Q: The target is a nuclear transport factor 2 family protein from Mycobacterium.

Its sequence is: MYSRDELVAAHDHFMEVSQAAQHGGDWDDYCDLFTEDAVYVEHFLGVSHGREEIKKWFIPAMSAWPQMRYPLRWRTFDEQGGLVVFGVGNDMPDVDGNGPYSVESWTLLEYAGDNQWSREEDIYNPDTMLKMLGRWCEAAGIEFPVPPEPQT

The starting minibinder is: GIPELKEIVKEIQAAWAATVKFILDRADDDSDRARELRQAGNNTLHALYQAWRATVEEIEELAQ

Here is the predicted structure of the unmutated complex.
Amino acid sequence: MYSRDELVAAHDHFMEVSQAAQHGGDWDDYCDLFTEDAVYVEHFLGVSHGREEIKKWFIPAMSAWPQMRYPLRWRTFDEQGGLVVFGVGNDMPDVDGNGPYSVESWTLLEYAGDNQWSREEDIYNPDTMLKMLGRWCEAAGIEFPVPPEPQT
Amino acid sequence: GIPELKEIVKEIQAAWAATVKFILDRADDDSDRARELRQAGNNTLHALYQAWRATVEEIEELAQ
Repeated sequence: MYSRDELVAAHDHFMEVSQAAQHGGDWDDYCDLFTEDAVYVEHFLGVSHGREEIKKWFIPAMSAWPQMRYPLRWRTFDEQGGLVVFGVGNDMPDVDGNGPYSVESWTLLEYAGDNQWSREEDIYNPDTMLKMLGRWCEAAGIEFPVPPEPQT
Repeated sequence: GIPELKEIVKEIQAAWAATVKFILDRADDDSDRARELRQAGNNTLHALYQAWRATVEEIEELAQ
């Protein structure tokens, strides 16, 4: 369905928007890369249906870890399925010199054309992730975050 | 009503924190039993997050 060149360019754009969100703290433009009816699958968030539900739950979840960075490590493309599968670090700053504080996650994206994505699934070992984040919180002298209070 | 649901959110937050502690107290133990307990803790965190989502949705519905 999609050429490799188009998938590569679209994923480059996705990563560019992600990098801006990581450093600016504003994930709204990132969430706008999903189609109106997109599906997002994540271990804690569960399944979100549609861009508006993705924004509602994904943006607060990212706010829990504002220091985290997600450098691209590798990627592969399935032109027939319109899929991109890639690995990113989940990197926290080395606040005490005892790092690294990093766990790799894998992401599957399904392309819908026009720089938009109809599906994301994030895959990681939650045990390894929680242990790394726990080590980081101890090193940073902060409590492990809880789900936020409602604003209403 | 909303005040009661906000108290439920606080209880979920407390259970979340206790469950994180339960997992992290066993972080360096690679025995089969410790892995089982951490897995149970992770399943509990998943359920607590879903309960949090549902409770927040109910609060928002009532505030409309």

A: Every structure and outcome here reflects a prediction model's view of the interface, with nothing measured in a lab.

Q: The first mutant combines p.Leu45Phe and p.Glu60Lys. Binder Leu45 rests against target Phe44 and Leu130, and binder Glu60 forms a salt bridge with target Lys56. Is it a weaker or stronger partner?

A: Far weaker, the prediction suggests, and no reliable placement on the target emerges. Lysine may repel target Lys56, and phenylalanine may crowd its neighbours, but the effects cannot be separated.

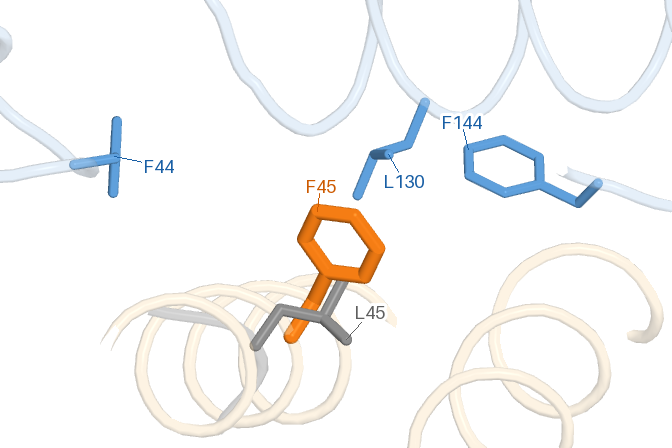
The p.Leu45Phe change near target Phe44, Leu130 and Phe144, with the old side chain gray, the new one orange and target residues blue. Throughout, dashed lines are the polar contacts of just the one model drawn; a bond that most other predictions lack is treated as absent in the text.

Q: Binder Asn42 touches target Pro126. If we introduce p.Asn42His, should we expect improvement?

A: Yes, improvement is predicted, and this becomes the best design so far. Histidine keeps target Pro126, reaches Leu130 and hydrogen-bonds to Asp127, while binder Ile23 also meets target Leu130. The larger side chain probably covers this patch more fully.

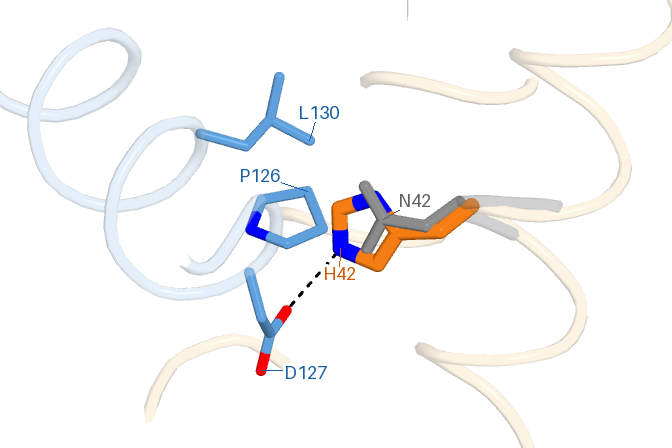
The p.Asn42His change with target Pro126, Asp127 and Leu130.

Q: Binder Gln13 touches target Val146 and hydrogen-bonds to the Pro147 backbone. Binder Trp52 lies against target Trp57, Pro147 and Pro148, bonding to the Pro148 backbone. Are p.Gln13Arg and p.Trp52Tyr worth adopting?

A: Not especially; predicted binding barely changes. Arginine trades target Val146 for Pro148 and a salt bridge with Glu149. Tyrosine reproduces the tryptophan's contacts, plausibly because either ring sits well against prolines.

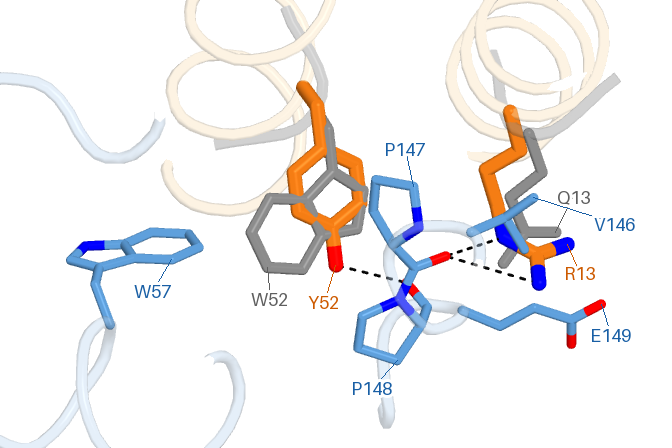
The p.Gln13Arg and p.Trp52Tyr changes with target Trp57 and Val146 through Glu149.

Q: Binder Pro3 and Leu37 have no consistent contact with the target. What would you expect from p.Pro3Glu with p.Leu37Glu?

A: Expect stronger binding, probably. Both are carried forward with His42 in the best design so far. Neither glutamate engages the target, so contacts do not explain the gain. They might suit the binder's own helices or exposed surface better.

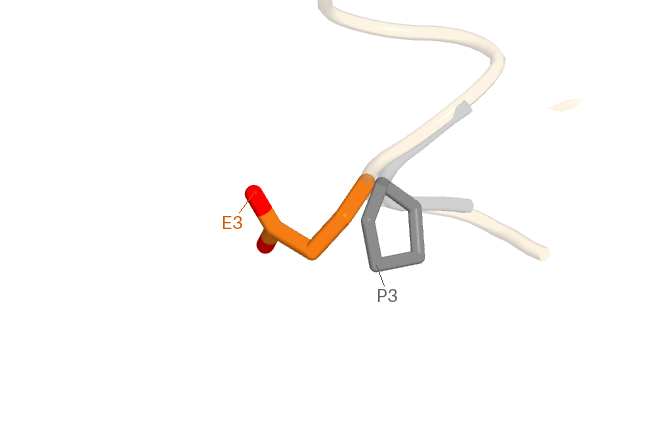
The p.Pro3Glu change, with no target residue near enough to draw.

Q: Binder Leu45 now touches target Phe44. Binder Arg53 pairs with target Glu53, lies on Trp57 and hydrogen-bonds to the Val47 backbone. How does predicted affinity respond to p.Leu45Phe with p.Arg53Ala?

A: It falls sharply. Phenylalanine still meets target Phe44, but alanine loses the polar links and only grazes Trp57, which binder Trp52 and Val56 also leave. Losing arginine may loosen this region, though p.Leu45Phe has now appeared in both steep declines.

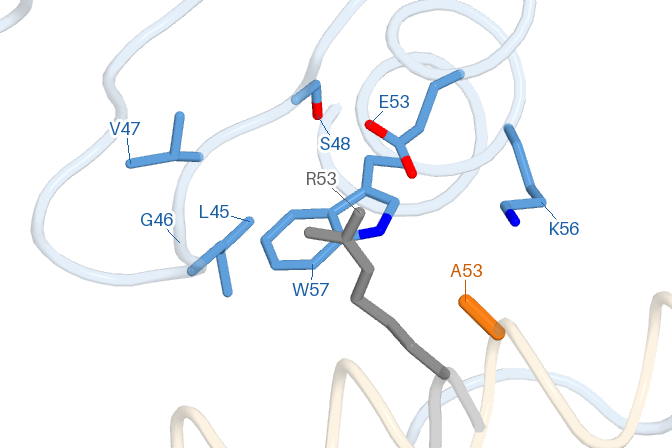
The p.Arg53Ala change with target Val47, Glu53, Trp57 and their neighbours.

Q: Binder Arg38 forms a salt bridge with target Asp127, and binder Ile59 touches target Pro150. Do p.Arg38His and p.Ile59Val make a weaker or stronger partner?

A: Weaker, by the prediction. Histidine gives up target Asp127 for a hydrogen bond to Lys131, which loses its salt bridge with binder Asp28. Valine still reaches target Pro150. The lost charge pairs or the smaller hydrophobic side chain could be responsible.

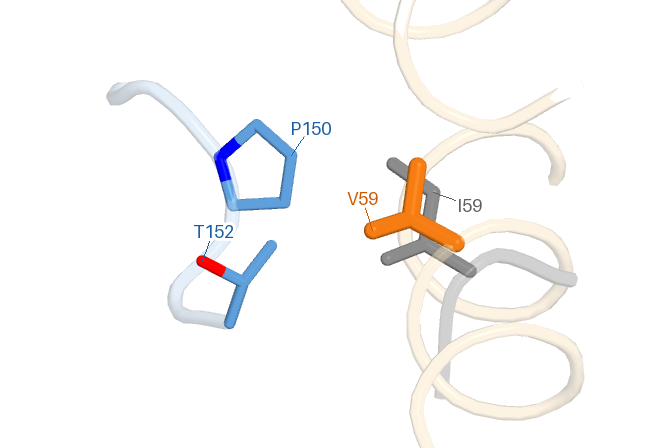
The p.Ile59Val change with target Pro150 and Thr152.

Q: Binder His42 covers target Pro126, Asp127 and Leu130, and binder Trp52 sits against target Trp57, Pro147 and Pro148. Should p.His42Leu with p.Trp52Tyr improve things?

A: No, expect no meaningful change. Tyrosine again preserves the contacts. Leucine touches target Phe44, Pro126 and Asp127 without histidine's hydrogen bond, suggesting that covering the patch may matter more than that bond.

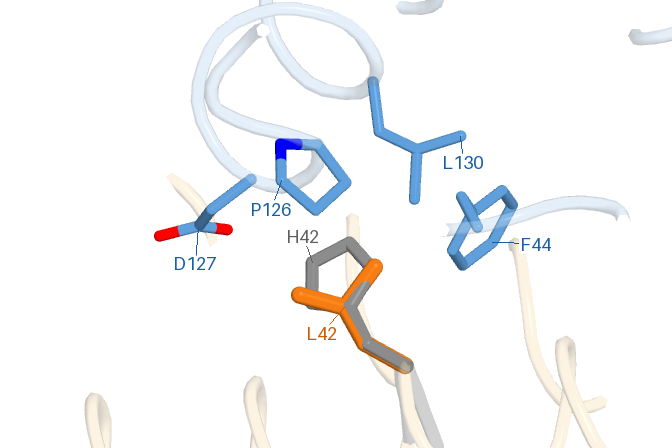
The p.His42Leu change with target Phe44, Pro126, Asp127 and Leu130.

Q: Binder Glu36 makes no lasting target contact, and Trp52 keeps the same partners. Would p.Glu36Lys with p.Trp52Tyr be worth keeping?

A: Not particularly; computed binding is about the same. Tyrosine once more stands in for tryptophan. Lysine stays clear of the target, which may be why the charge reversal is tolerated.

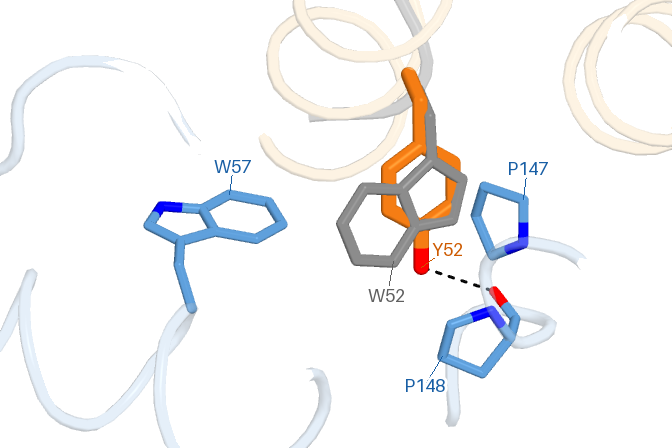
The p.Trp52Tyr change with target Trp57, Pro147 and Pro148.

Q: Binder Glu60 pairs with target Lys56, and binder Ala63 touches target Thr152. What would you expect from p.Glu60Met with p.Ala63Gly?

A: Weaker binding is likely. Methionine touches target Lys56 but cannot pair with its charge. Glycine loses target Thr152, as does binder Lys6. Either the missing salt bridge or a helix end loosened by glycine could account for it.

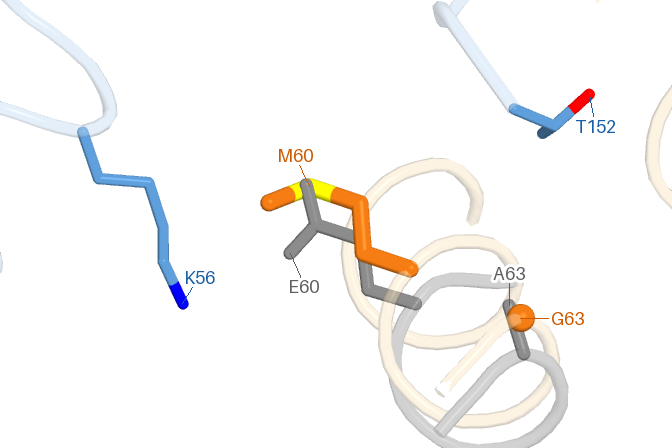
The p.Glu60Met and p.Ala63Gly changes with target Lys56 and Thr152.

Q: Binder Val20 meets target Phe144, and Asp28, in the binder's loop, forms a salt bridge with target Lys131. Describe predicted affinity after p.Val20Tyr with p.Asp28Trp.

A: It drops a long way. Tyrosine adds target Leu130, while tryptophan abandons the salt bridge and lies against target Arg135. Crowding at position 20 and the lost charge pair are both plausible causes.

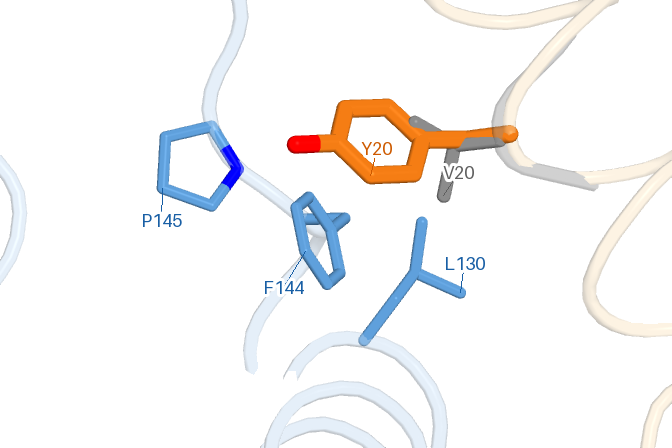
The p.Val20Tyr change with target Leu130, Phe144 and Pro145.

Q: Binder Ala27 touches target Lys131, and binder His42 hydrogen-bonds to target Asp127. Is a mutant with p.Ala27Asp and p.His42Arg weaker or stronger?

A: Weaker, it appears from the model. Arginine gains a salt bridge with target Asp127 and reaches Phe44, while aspartate touches Lys131 without pairing with it. Binder Leu24 loses target Leu130. The added charges may disturb the packing, but the contacts offer no clear explanation.

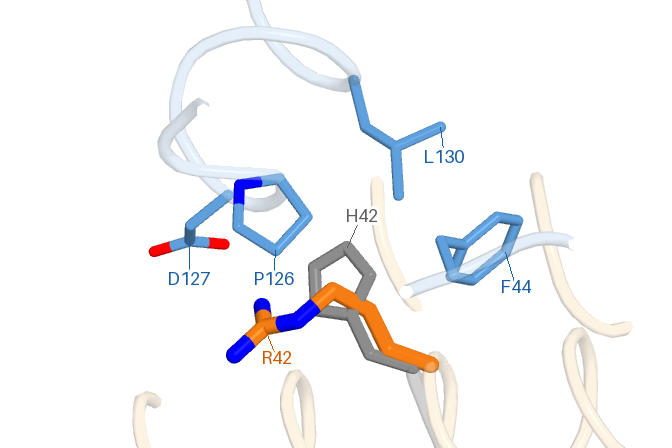
The p.His42Arg change with target Phe44, Pro126, Asp127 and Leu130.

Q: Binder Val56 rests on target Trp57. Should we expect p.Val56Met to help?

A: No, the prediction is essentially unchanged. Methionine keeps target Trp57 and extends to Glu149 and Pro150. There seems to be room, though the extra contact may be offset by restraining a flexible side chain.

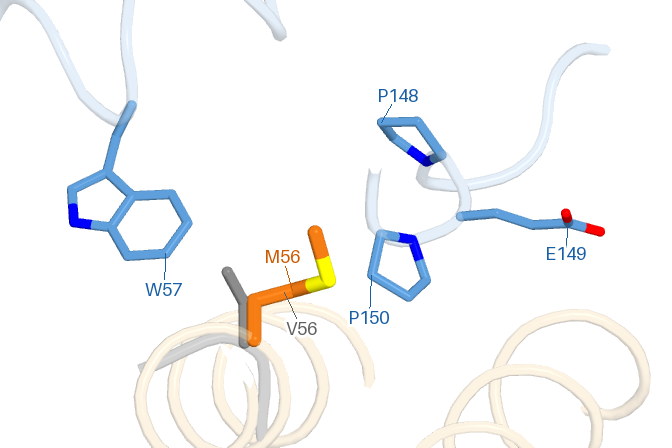
The p.Val56Met change with target Trp57, Pro148, Glu149 and Pro150.

Q: Binder Trp52 lies against target Trp57, Pro147 and Pro148 and bonds to the Pro148 backbone. Is p.Trp52Met worth adopting?

A: No, predicted binding declines severely. The binder shifts, putting methionine against target Ile123, and binder Lys6, Val9 and Trp16 lose contacts along the target's proline-rich tail. Since tyrosine is tolerated, this position probably needs an aromatic ring that can donate a hydrogen bond.

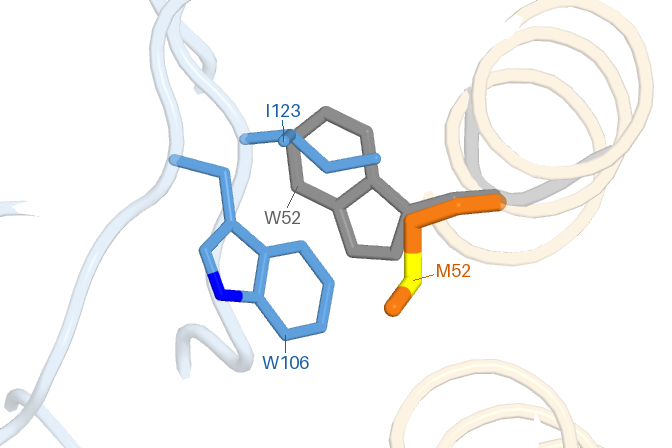
The p.Trp52Met change with target Trp106 and Ile123, the old binder overlaid on the new pose.

Q: Binder Leu24 touches target Leu130 and Gly134, and binder Ile59 touches target Pro150. What would you expect from p.Leu24Phe with p.Ile59Ala?

A: Expect much weaker binding, probably. Phenylalanine adds target Phe144 and alanine still meets Pro150, but binder Lys6 loses its hydrogen bond to target Thr152. Both mutants that shrink Ile59 decline, hinting that its bulk matters, although the accompanying changes could be responsible.

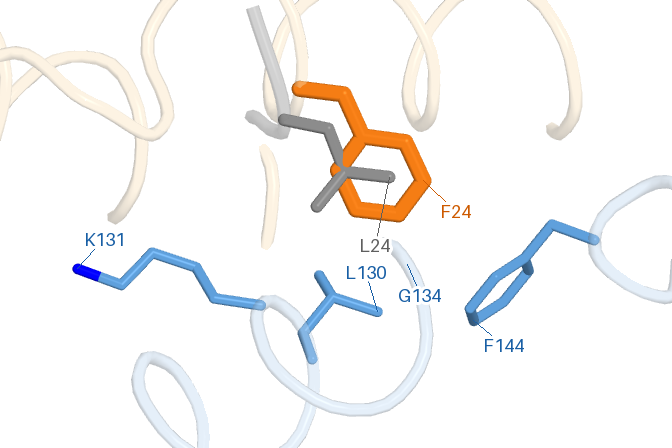
The p.Leu24Phe change with target Leu130, Lys131, Gly134 and Phe144.

Q: Binder Gln13 contacts target Val146 and the Pro147 backbone. What does p.Gln13Arg alone do to predicted affinity?

A: It holds steady. Arginine keeps those contacts and adds a salt bridge with target Glu149. That pair may be exposed to water, where opposite charges often gain little by meeting.

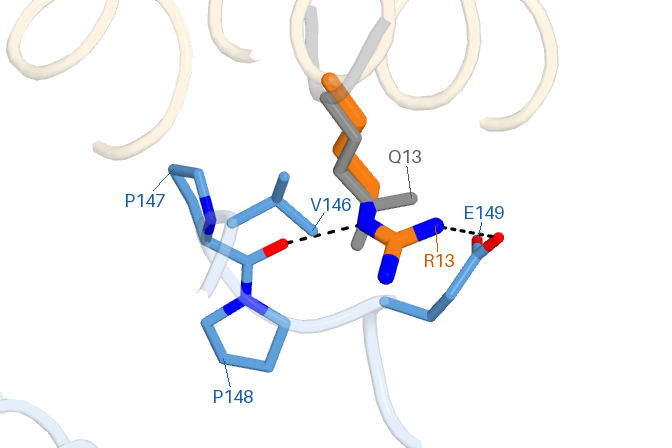
The p.Gln13Arg change with target Val146, Pro147, Pro148 and Glu149.

Q: Binder Lys10 just brushes target Glu149, and binder Arg53 engages target Val47, Glu53 and Trp57. Do p.Lys10Tyr and p.Arg53Trp give a weaker or stronger partner?

A: A far weaker one is predicted. Tyrosine finds no stable contact. Tryptophan lies against target Lys56 and Trp57 without arginine's polar links, and binder Trp52 and Val56 lose target Trp57. The resemblance to the alanine mutant suggests that bulk cannot replace arginine, though neither replacement comes alone.

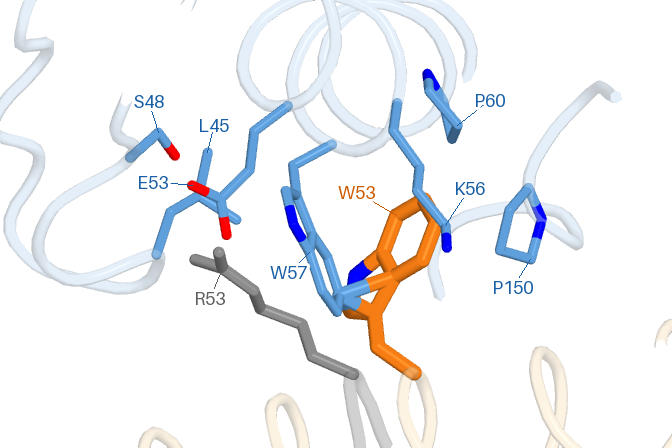
The p.Arg53Trp change with target Glu53, Lys56, Trp57 and their neighbours.

Q: Binder Val20 touches target Phe144, and binder Gln50 hydrogen-bonds to the backbone of target Leu45. Should p.Val20Met with p.Gln50Asn improve the binder?

A: No, expect a decline. Methionine reaches target Leu130, but binder Ile23 and Leu24 lose it, and the shorter asparagine drops the backbone bond. Either displaced packing or insufficient reach could explain the result.

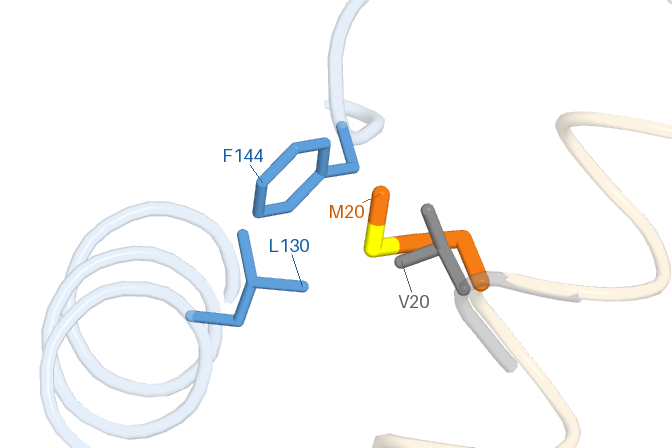
The p.Val20Met change with target Leu130 and Phe144.

Q: Which design is best overall?

A: The one carrying p.Pro3Glu, p.Leu37Glu and p.Asn42His, with a confidently modelled interface and far better predicted binding than the start.

Its sequence is: GIEELKEIVKEIQAAWAATVKFILDRADDDSDRAREERQAGHNTLHALYQAWRATVEEIEELAQ

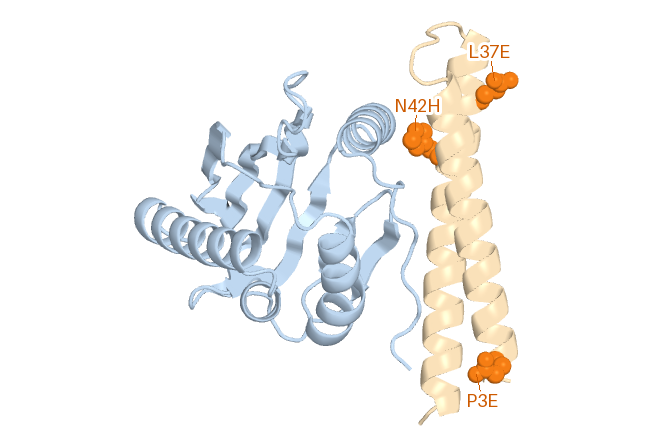
The final complex, with the target pale blue, the binder pale orange and side chains that differ from the start as orange spheres.

Q: What does this target want from a binder?

A: The predictions favor tryptophan or tyrosine at binder position 52, against target Trp57, Pro147 and Pro148, with binder Val9, Gln13, Trp16 and Ile59 lining the target's tail. At binder position 42, histidine improves on asparagine, and leucine appears to serve about as well.

Paired changes give less certain support to keeping binder Arg53 with target Glu53, Glu60 with target Lys56, Arg38 with target Asp127, and Asp28 with target Lys131. They also favor binder Gln50 for reaching the target backbone, moderate hydrophobic side chains at binder positions 20, 24 and 45, and the glutamates at 3 and 37, away from the interface.

Above all, avoid methionine at binder position 52, and be wary of enlarging 20, 24 or 45, shrinking 59, or breaking those charge pairs. Extra contacts alone, as with binder Arg13 or Met56, bring no predicted gain.